# Shaping an antibody against the ADRM1 Pru domain

The starting design is an antibody Fv that has no reliably predicted way of sitting on its target, the Pru domain of the human proteasomal ubiquitin receptor ADRM1. Every structure and every effect on binding described here comes from computation, not experiment.

Target sequence: ASNKYLVEFRAGKMSLKGTTVTPDKRKGLVYIQQTDDSLIHFCWKDRTSGNVEDDLIIFPDDCEFKRVPQCPSGRVYVLKFKAGSKRLFFWMQEPKTDQDEEHCRKVNEYLNNP

Starting design: VH: QVQLQESGPGLVKPSETLSLTCTVSGFLVRIYRSHWVRQAPGKGLEWLGVIYHDGDADYNTPFTSRLTISVDTSKNQFSLKLSSVTAADTAVYYCARSVGFALDHWGQGTLVTVSS VL: EIVLTQSPDFQSVTPKEKVTITCRASQSVGDMLHWYQQKPDQSPKLLIKHATTLLSGIPSRFSGSGSGTDFTLTINSLEAEDAATYYCQQMDPTSATFGQGTKLEIK

Structure prediction before any mutation:
């Protein structure tokens, strides 16, 4: 049995090629976990292999997670780092869209209020 | 409430090591970034460096050879050691924390005088 | 290294007047520019973070504007208690820089 994540939802990664952001087709999981040292980790893993590809320590007010309004599906979100230009893009893979905004709200809550 | 307090000797002889400790309450040093800033009498603010949760640090370039910042997460403290001091190192030393890269809480400051 | 240049270095001001202090960065810092107030013999106090966000407890007469390289701190109706030295500050992920300071005095 796995430990409980603070928030989790199915989402794939996106890649930037030139000016185009395109989905990585793999089944993914975004989750937030607080480790024993009290640090907050924003993670993405491949749901098929179980491989954790992203494991980022996030400090309060470092990041904002938000919907990308220019994407017509309404299901693309970005983890935006406030210093620098780093951006990680995700597309929601939950079967229904009705919890997408609540997941987004919880991500921001846990990243900024540990 | 968030508080930071500097402690250490107020008088240091030239060529010796200046050593200060910042004691923190109201937040965990392992969750936030912690900084040292100094201000020579009548001068502006000078950033010295930042300490991260893992004990790694970044230093202002002029100080990279003389400055060590360390953290003790079990005591919720972080510290500064500045070696080979001269009169130019006489200053008020502040510890501070950052949120969103802004220094939102500061200690009261402690004057360190470098004199024979 | 990013250099922050404030203007003016010193200004003698009359109460109730509007005061404007500028900060220019040698290269773009986006909106990651912060303003501090320091009264004599006191620690600096954060007034505004991220160019425009006023901290809780700071009077509404203070405001910030700008992005990129040019930033402004405004005091819309100066009060006597606003006499202080003001600093801008940026932090890229690993290094911080302060402006040289702007001292405001009451005429």
């Amino acid at each position: 049995a796995s430990n409980k994540y603070l928030v989790e939802f199915r989402a794939g990664k996106m890649s930037l090629k030139g000016t185009t952001v395109t989905p990585d087709k793999r089944k993914g999981l975004v989750y937030i976990q607080q480790t024993d040292d009290s640090l907050i980790h924003f993670c993405w893993k491949d749901r098929t292999s179980g491989n954790v590809e992203d494991d980022l320590i996030i400090f309060p007010d470092d990041c904002e997670f938000k919907r990308v309004p220019q994407c017509p599906s309404g299901r693309v979100y970005v983890l935006k780092f406030k210093a620098g230009s780093k951006r990680l893009f995700f597309w929601m893979q939950e079967p229904k869209t009705d919890q997408d905004e609540e997941h987004c709200r919880k991500v921001n809550e846990y990243l900024n209020n540990p | 409430q968030v508080q930071l307090q500097e402690s250490g000797p107020g008088l240091v002889k030239p060529s010796e090591t200046l050593s200060l400790t910042c004691t923190v309450s109201g937040f965990l040093v392992r969750i936030y970034r912690s900084h040292w800033v100094r201000q020579a009498p009548g001068k502006g603010l000078e950033w010295l460096g930042v300490i991260y949760h893992d004990g790694d640090a970044d230093y202002n370039t002029p100080f990279t050879s003389r400055l060590t910042i360390s953290v003790d997460t079990s005591k919720n403290q972080f510290s500064l050691k500045l070696s080979s001091v001269t009169a130019a190192d006489t200053a008020v030393y502040y510890c501070a924390r950052s949120v969103g890269f802004a220094l939102d809480h500061w200690g009261q400051g402690t004057l360190v005088t470098v004199s024979s | 290294e990013i250099v922050l240049t404030q203007s003016p270095d010193f200004q003698s001001v009359t109460p109730k007047e509007k005061v404007t202090i500028t900060c220019r960065a040698s290269q773009s810092v986006g909106d990651m520019l912060h303003w501090y107030q320091q009264k004599p013999d006191q620690s600096p106090k954060l007034l505004i973070k991220h160019a425009t966000t006023l901290l809780s407890g700071i009077p509404s007469r203070f405001s910030g504007s700008g992005s990129g390289t040019d930033f402004t701190l405004t005091i819309n109706s100066l009060e006597a208690e606003d006499a202080a030295t003001y600093y801008c500050q940026q932090m890229d992920p690993t290094s911080a820089t302060f402006g040289q300071g702007t001292k405001l005095e009451i005429k």

Antibody residues carry H: for the heavy chain or L: for the light chain, and target residues have no prefix. Numbering is sequential along each chain. Each design is made from the reference, the best design so far, and compared with it.

## Design 1

Problem: Would the H:Leu28→Ser variant be a stronger or a weaker candidate for binding?

Solution: Slightly weaker, the prediction suggests. This CDR-H1 replacement trades a hydrophobic side chain for a small polar one. Neither version settles into a trustworthy pose, so contacts cannot explain the difference. The starting design remains the reference.

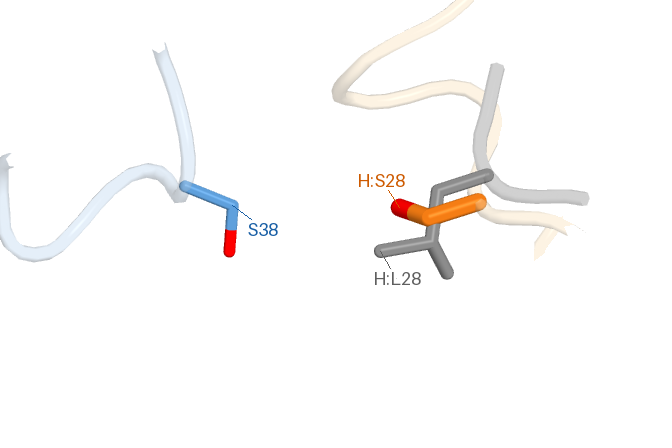
H:Leu28→Ser beside target Ser38, with the old side chain gray, the new one orange and the target blue. In every panel, a dashed line is a polar contact in that particular model; the text follows the consensus of the predictions, so the two can differ.

## Design 2

Problem: Should H:Val99→Arg with H:Leu103→Phe and L:Ala96→Ser be considered a gain-of-binding variant?

Solution: Yes, the predicted gain is large. The antibody now has a defined pose, in which H:Arg99 of CDR-H3 lies against Pro60 and Asp61 and hydrogen-bonds to the Asn112 backbone. Arginine's reach and positive charge plausibly suit this acidic loop.

Neither H:Phe103 in CDR-H3 nor L:Ser96 in CDR-L3 touches the target consistently, but they could shape their loops, so the credit belongs to the set. All three are carried forward.

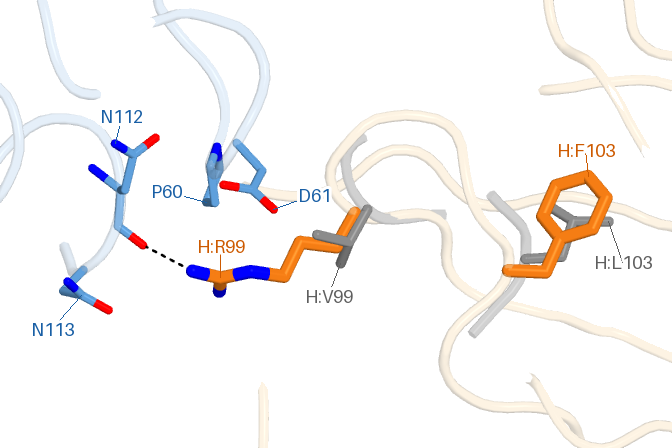
H:Val99→Arg and H:Leu103→Phe with target Pro60, Asp61, Asn112 and Asn113.

## Design 3

Problem: What is the net effect on binding when the reference takes H:Tyr32→Trp?

Solution: A net loss in computed binding. Either ring at this CDR-H1 position rests on Pro60, and the variant adds a contact between H:Ile31 and Leu39. The contacts leave the loss unexplained, though the bulkier indole may fit less comfortably. H:Tyr32 stays.

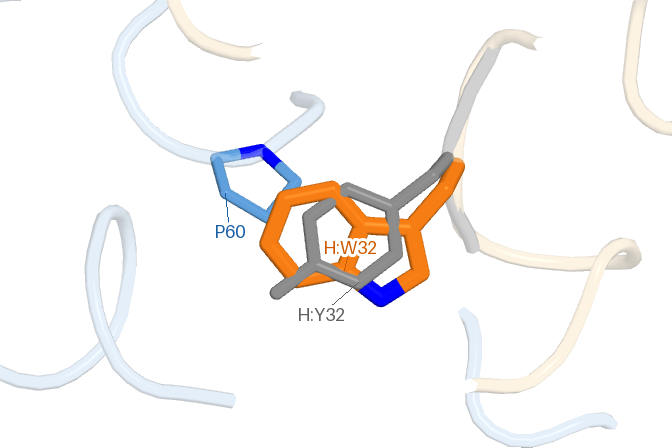
H:Tyr32→Trp beside target Pro60.

## Design 4

Problem: Does binding survive L:Met91→Ser intact?

Solution: Yes, and it is predicted to improve. Neither residue at this CDR-L3 position keeps contact with the target, so the benefit is presumably indirect. A smaller side chain might give neighbouring loops room to settle. This design becomes the reference.

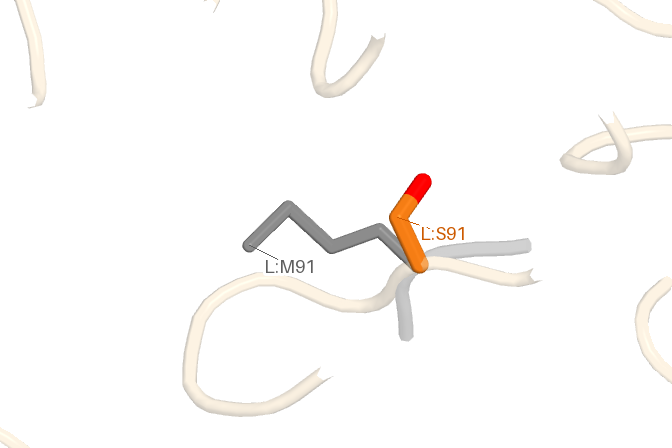
L:Met91→Ser, with no target residue near enough to draw.

## Design 5

Problem: Does the H:Phe101→Leu variant enhance binding to the target?

Solution: No, it reduces modelled binding. The phenylalanine in CDR-H3 sits against Asp62 and Ala83, whereas leucine only grazes them, suggesting that a broad ring fills this spot better. Elsewhere, H:Arg30 gains a hydrogen bond to the Asp37 backbone and contact with Leu39, and H:Ile31 meets Pro60. These additions do not compensate, and H:Phe101 is retained.

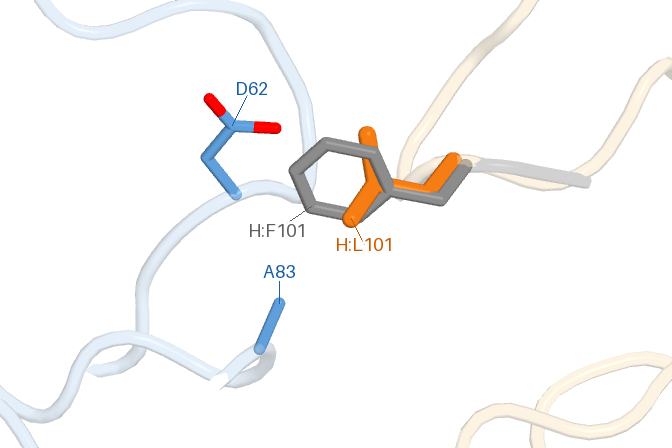
H:Phe101→Leu with target Asp62 and Ala83.

## Design 6

Problem: Would H:Arg33→Asn with H:Arg99→Asp make a stronger or a weaker candidate?

Solution: Far weaker, by prediction. In the reference, H:Arg33 of CDR-H1 leans on Phe59 and forms a salt bridge with Asp62, while H:Arg99 engages Pro60, Asp61 and Asn112. The variant has no dependable pose. Removing two positive charges and adding a negative one beside an acidic loop is a likely cause, although the replacements cannot be judged separately. Both arginines stay.

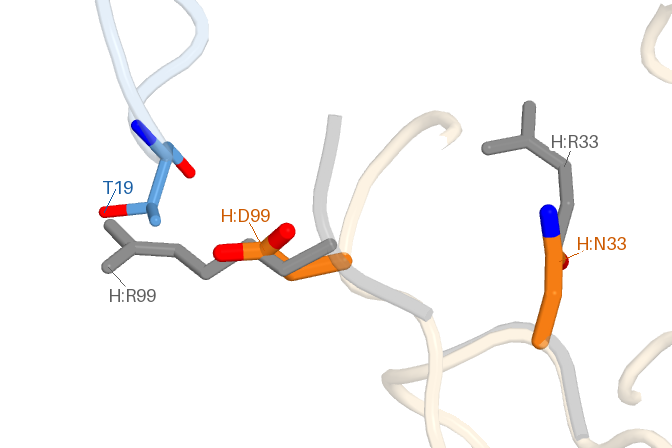
H:Arg99→Asp and H:Arg33→Asn with target Thr19, the reference overlaid on the variant's pose.

## Design 7

Problem: Does H:Tyr52→Ile with L:Leu55→Gln count as a gain-of-binding variant?

Solution: Yes, it gains predicted binding. In CDR-H2, tyrosine makes no lasting target contact, but isoleucine nestles against Phe59, a sensible hydrophobic pairing. H:Arg30 also gains a hydrogen bond to the Asp37 backbone. The CDR-L2 position has no stable contact before or after, yet an indirect contribution from L:Gln55 remains possible. Both replacements join the reference.

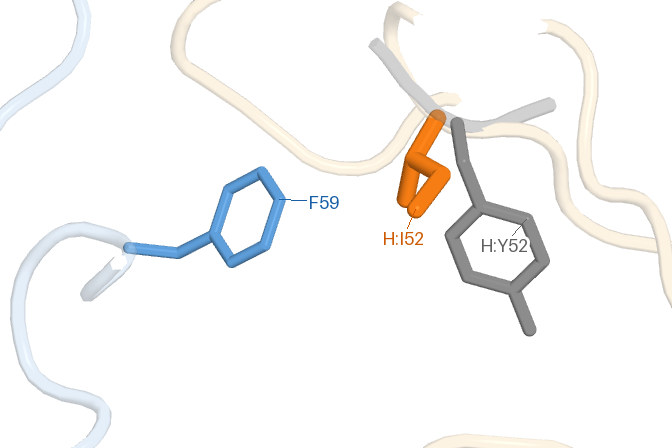
H:Tyr52→Ile beside target Phe59.

## Design 8

Problem: What is the net effect of H:Arg33→Met, H:Gly100→Asn and L:Met32→Asp together?

Solution: A large net loss in expected binding. The variant cannot be placed reliably, and each replacement offers a possible reason. Methionine cannot reproduce the salt bridge from H:Arg33 to Asp62. Asparagine may distort CDR-H3 where H:Gly100 and Pro60 share a backbone hydrogen bond. In CDR-L1, aspartate is shorter and more polar than the methionine lying against Lys82 and Ala83. None is kept.

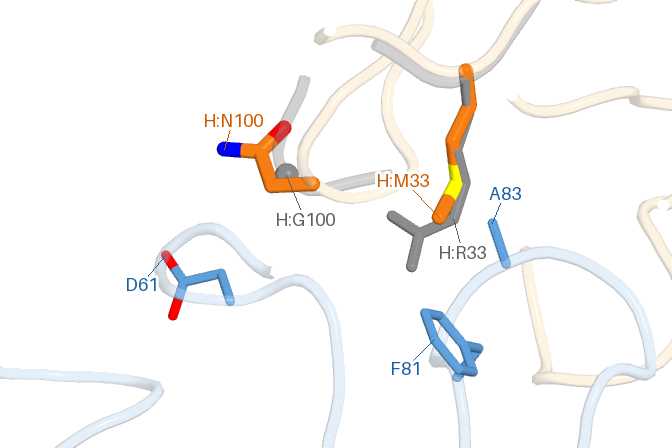
H:Arg33→Met and H:Gly100→Asn with target Asp61, Phe81 and Ala83, the reference overlaid on the variant's pose.

## Design 9

Problem: Does binding survive H:Leu28→Pro, H:Ile52→Lys and H:Arg99→Val intact?

Solution: No, it is predicted to weaken. H:Val99 still meets Pro60 and Asp61 but lacks arginine's salt bridge to Asp61 and hydrogen bond to Asn112. H:Lys52 keeps contact with Phe59, while neighbouring H:His53 loses it. H:Pro28 gives up leucine's faint touch on Ser38.

H:Arg30 exchanges its hydrogen bond to the Asp37 backbone for a salt bridge with that residue, and also reaches Leu39. With so much shifting, no single cause can be assigned. The reference stands.

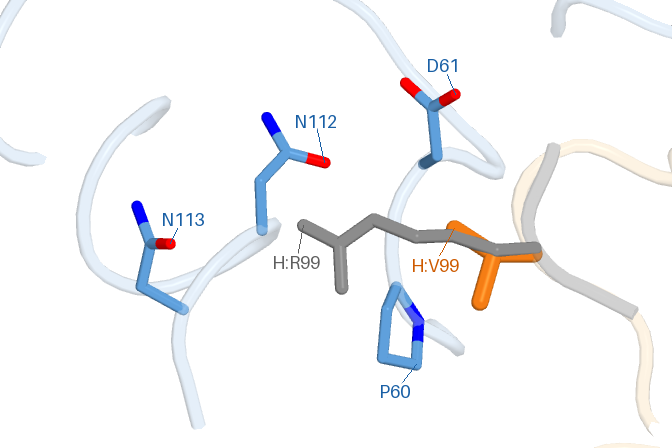
H:Arg99→Val with target Pro60, Asp61, Asn112 and Asn113.

## Design 10

Problem: Does pairing H:Arg30→Ser with H:Phe101→Tyr enhance binding?

Solution: No, computed binding falls slightly. H:Ser30 in CDR-H1 keeps the hydrogen bond to the Asp37 backbone but loses arginine's packing there and its hydrogen bond to Ser38. H:Tyr101 preserves the ring's contacts and adds a hydrogen bond to Asp62.

Meanwhile, H:His53 shifts from Phe59 to Ile57, H:Ile31 meets Leu39, and H:Arg99 hydrogen-bonds to Asn113. The losses may narrowly outweigh the gains. Neither replacement is adopted.

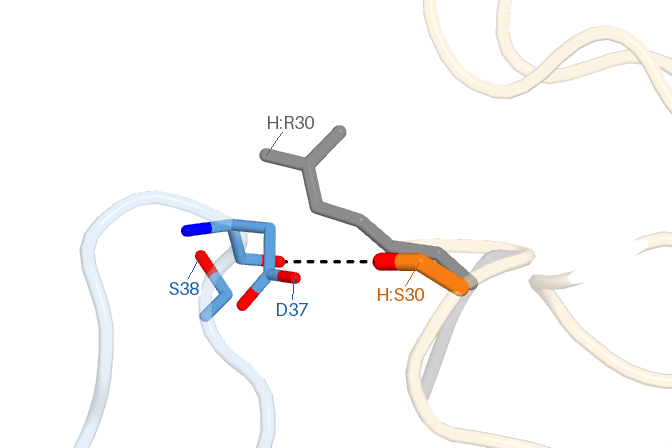
H:Arg30→Ser with target Asp37 and Ser38.

## Design 11

Problem: Would H:Tyr32→Phe, H:Arg99→Val and L:Asp31→Glu give a stronger or a weaker candidate?

Solution: Neither; predicted binding is about equivalent. H:Phe32 covers Pro60 as tyrosine does, and the CDR-L1 position has no persistent contact with either acid. H:Val99 again forfeits the polar links to Asp61 and Asn112, while H:Ile31 picks up Leu39. Something in the combination may offset those missing links, but the contacts do not establish what. The reference is unchanged.

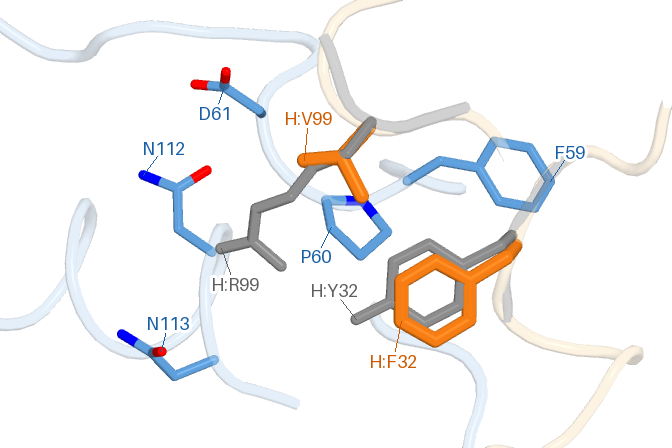
H:Arg99→Val and H:Tyr32→Phe with target Phe59, Pro60, Asp61, Asn112 and Asn113.

## Design 12

Problem: Should H:Arg30→Tyr with H:Gly100→Tyr be considered a gain-of-binding variant?

Solution: No, the modelled loss is large. In the reference, H:Arg30 holds Asp37 and Ser38, and H:Gly100 bonds backbone to backbone with Pro60. The variant finds no convincing pose. That close backbone approach may leave little room for a side chain, which would also fit Design 8, but neither design isolates the glycine replacement. Both changes are dropped.

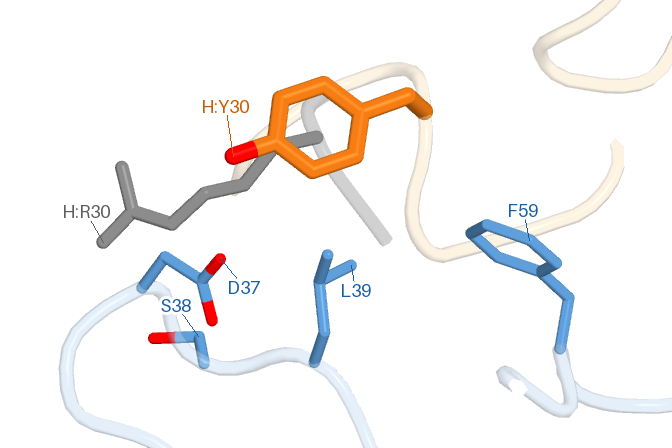
H:Arg30→Tyr with target Asp37, Ser38, Leu39 and Phe59.

## Design 13

Problem: What is the net effect of giving the reference H:Ile31→Asn and H:Tyr32→Phe?

Solution: A net loss in predicted binding. H:Ile31 in CDR-H1 fits against Ser38 and Pro60, whereas asparagine only brushes these residues, Leu39 and Phe59. H:Phe32 keeps the Pro60 contact, and H:Arg99 adds a hydrogen bond to Asn113. Looser packing by the polar asparagine is a reasonable suspect, though it is not tested alone. The reference is retained.

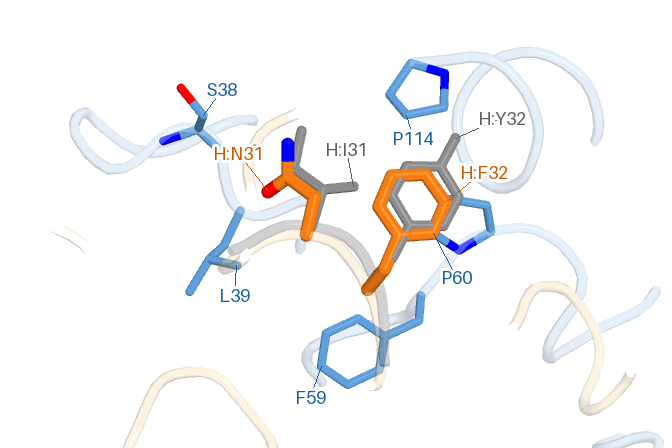
H:Ile31→Asn and H:Tyr32→Phe with target Ser38, Leu39, Phe59, Pro60 and Pro114.

## Design 14

Problem: Does binding survive H:Arg99→Val on its own?

Solution: No, not intact: computed binding weakens. Valine touches only Asp61, losing the salt bridge, the Pro60 contact and the hydrogen bond to Asn112. This supports a role for arginine's length and charge, and suggests that the accompanying replacements in Design 11 compensate for its absence. H:Arg99 stays.

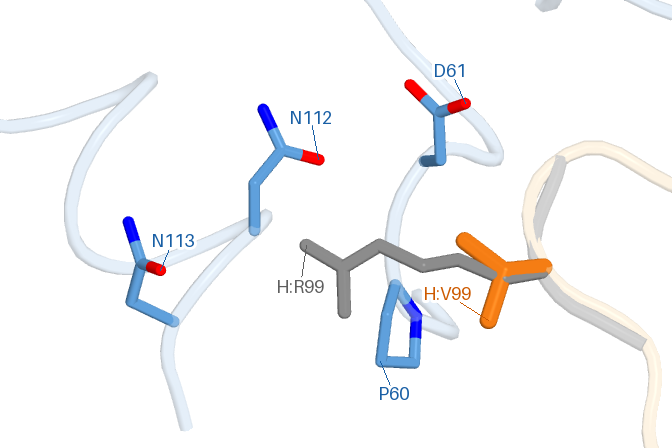
H:Arg99→Val with target Pro60, Asp61, Asn112 and Asn113.

## The resulting antibody

Design 7 is the best overall, with a confidently modelled interface and far better predicted binding than the start. It carries H:Tyr52→Ile, H:Val99→Arg, H:Leu103→Phe, L:Leu55→Gln, L:Met91→Ser and L:Ala96→Ser.

Final design: VH: QVQLQESGPGLVKPSETLSLTCTVSGFLVRIYRSHWVRQAPGKGLEWLGVIIHDGDADYNTPFTSRLTISVDTSKNQFSLKLSSVTAADTAVYYCARSRGFAFDHWGQGTLVTVSS VL: EIVLTQSPDFQSVTPKEKVTITCRASQSVGDMLHWYQQKPDQSPKLLIKHATTLQSGIPSRFSGSGSGTDFTLTINSLEAEDAATYYCQQSDPTSSTFGQGTKLEIK

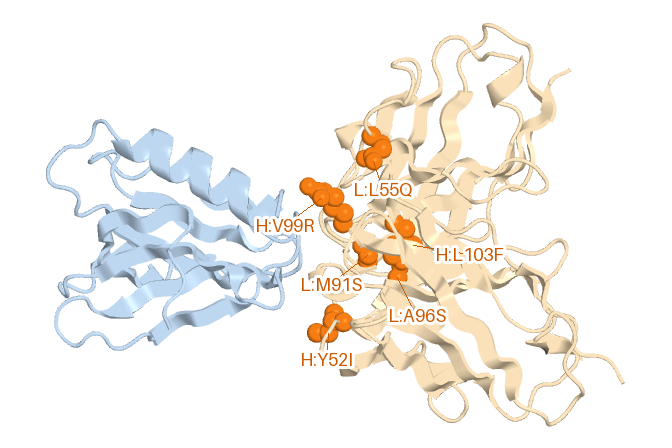
The whole final complex, with the target pale blue, the antibody pale orange and side chains that differ from the start as orange spheres.

## What this target wants

The predictions favor a binder that surrounds the loop from Phe59 to Asp62, mainly with its heavy chain. Long, positive side chains suit the acids: H:Arg33 pairs with Asp62, and H:Arg99 pairs with Asp61 while reaching the Asn112 backbone. H:Gly100 allows a backbone hydrogen bond to Pro60.

They also favor close, largely nonpolar packing around those links. H:Ile31 and H:Tyr32 cover Pro60, H:Ile52 and H:His53 cover Phe59, and the aromatic H:Phe101 lies against Asp62 and Ala83. At the edges, H:Arg30 hydrogen-bonds to Asp37 and Ser38, L:Met32 meets Lys82 and Ala83, and L:Pro93 meets Ala83. Away from direct contact, the small L:Ser91 is preferred to methionine.

The predictions disfavor enlarging H:Tyr32 to tryptophan, reducing H:Phe101 to leucine, or shortening H:Arg99 to valine alone. The steepest predicted losses come from combinations that replace H:Arg33 or H:Gly100, so preserving both is the cautious choice.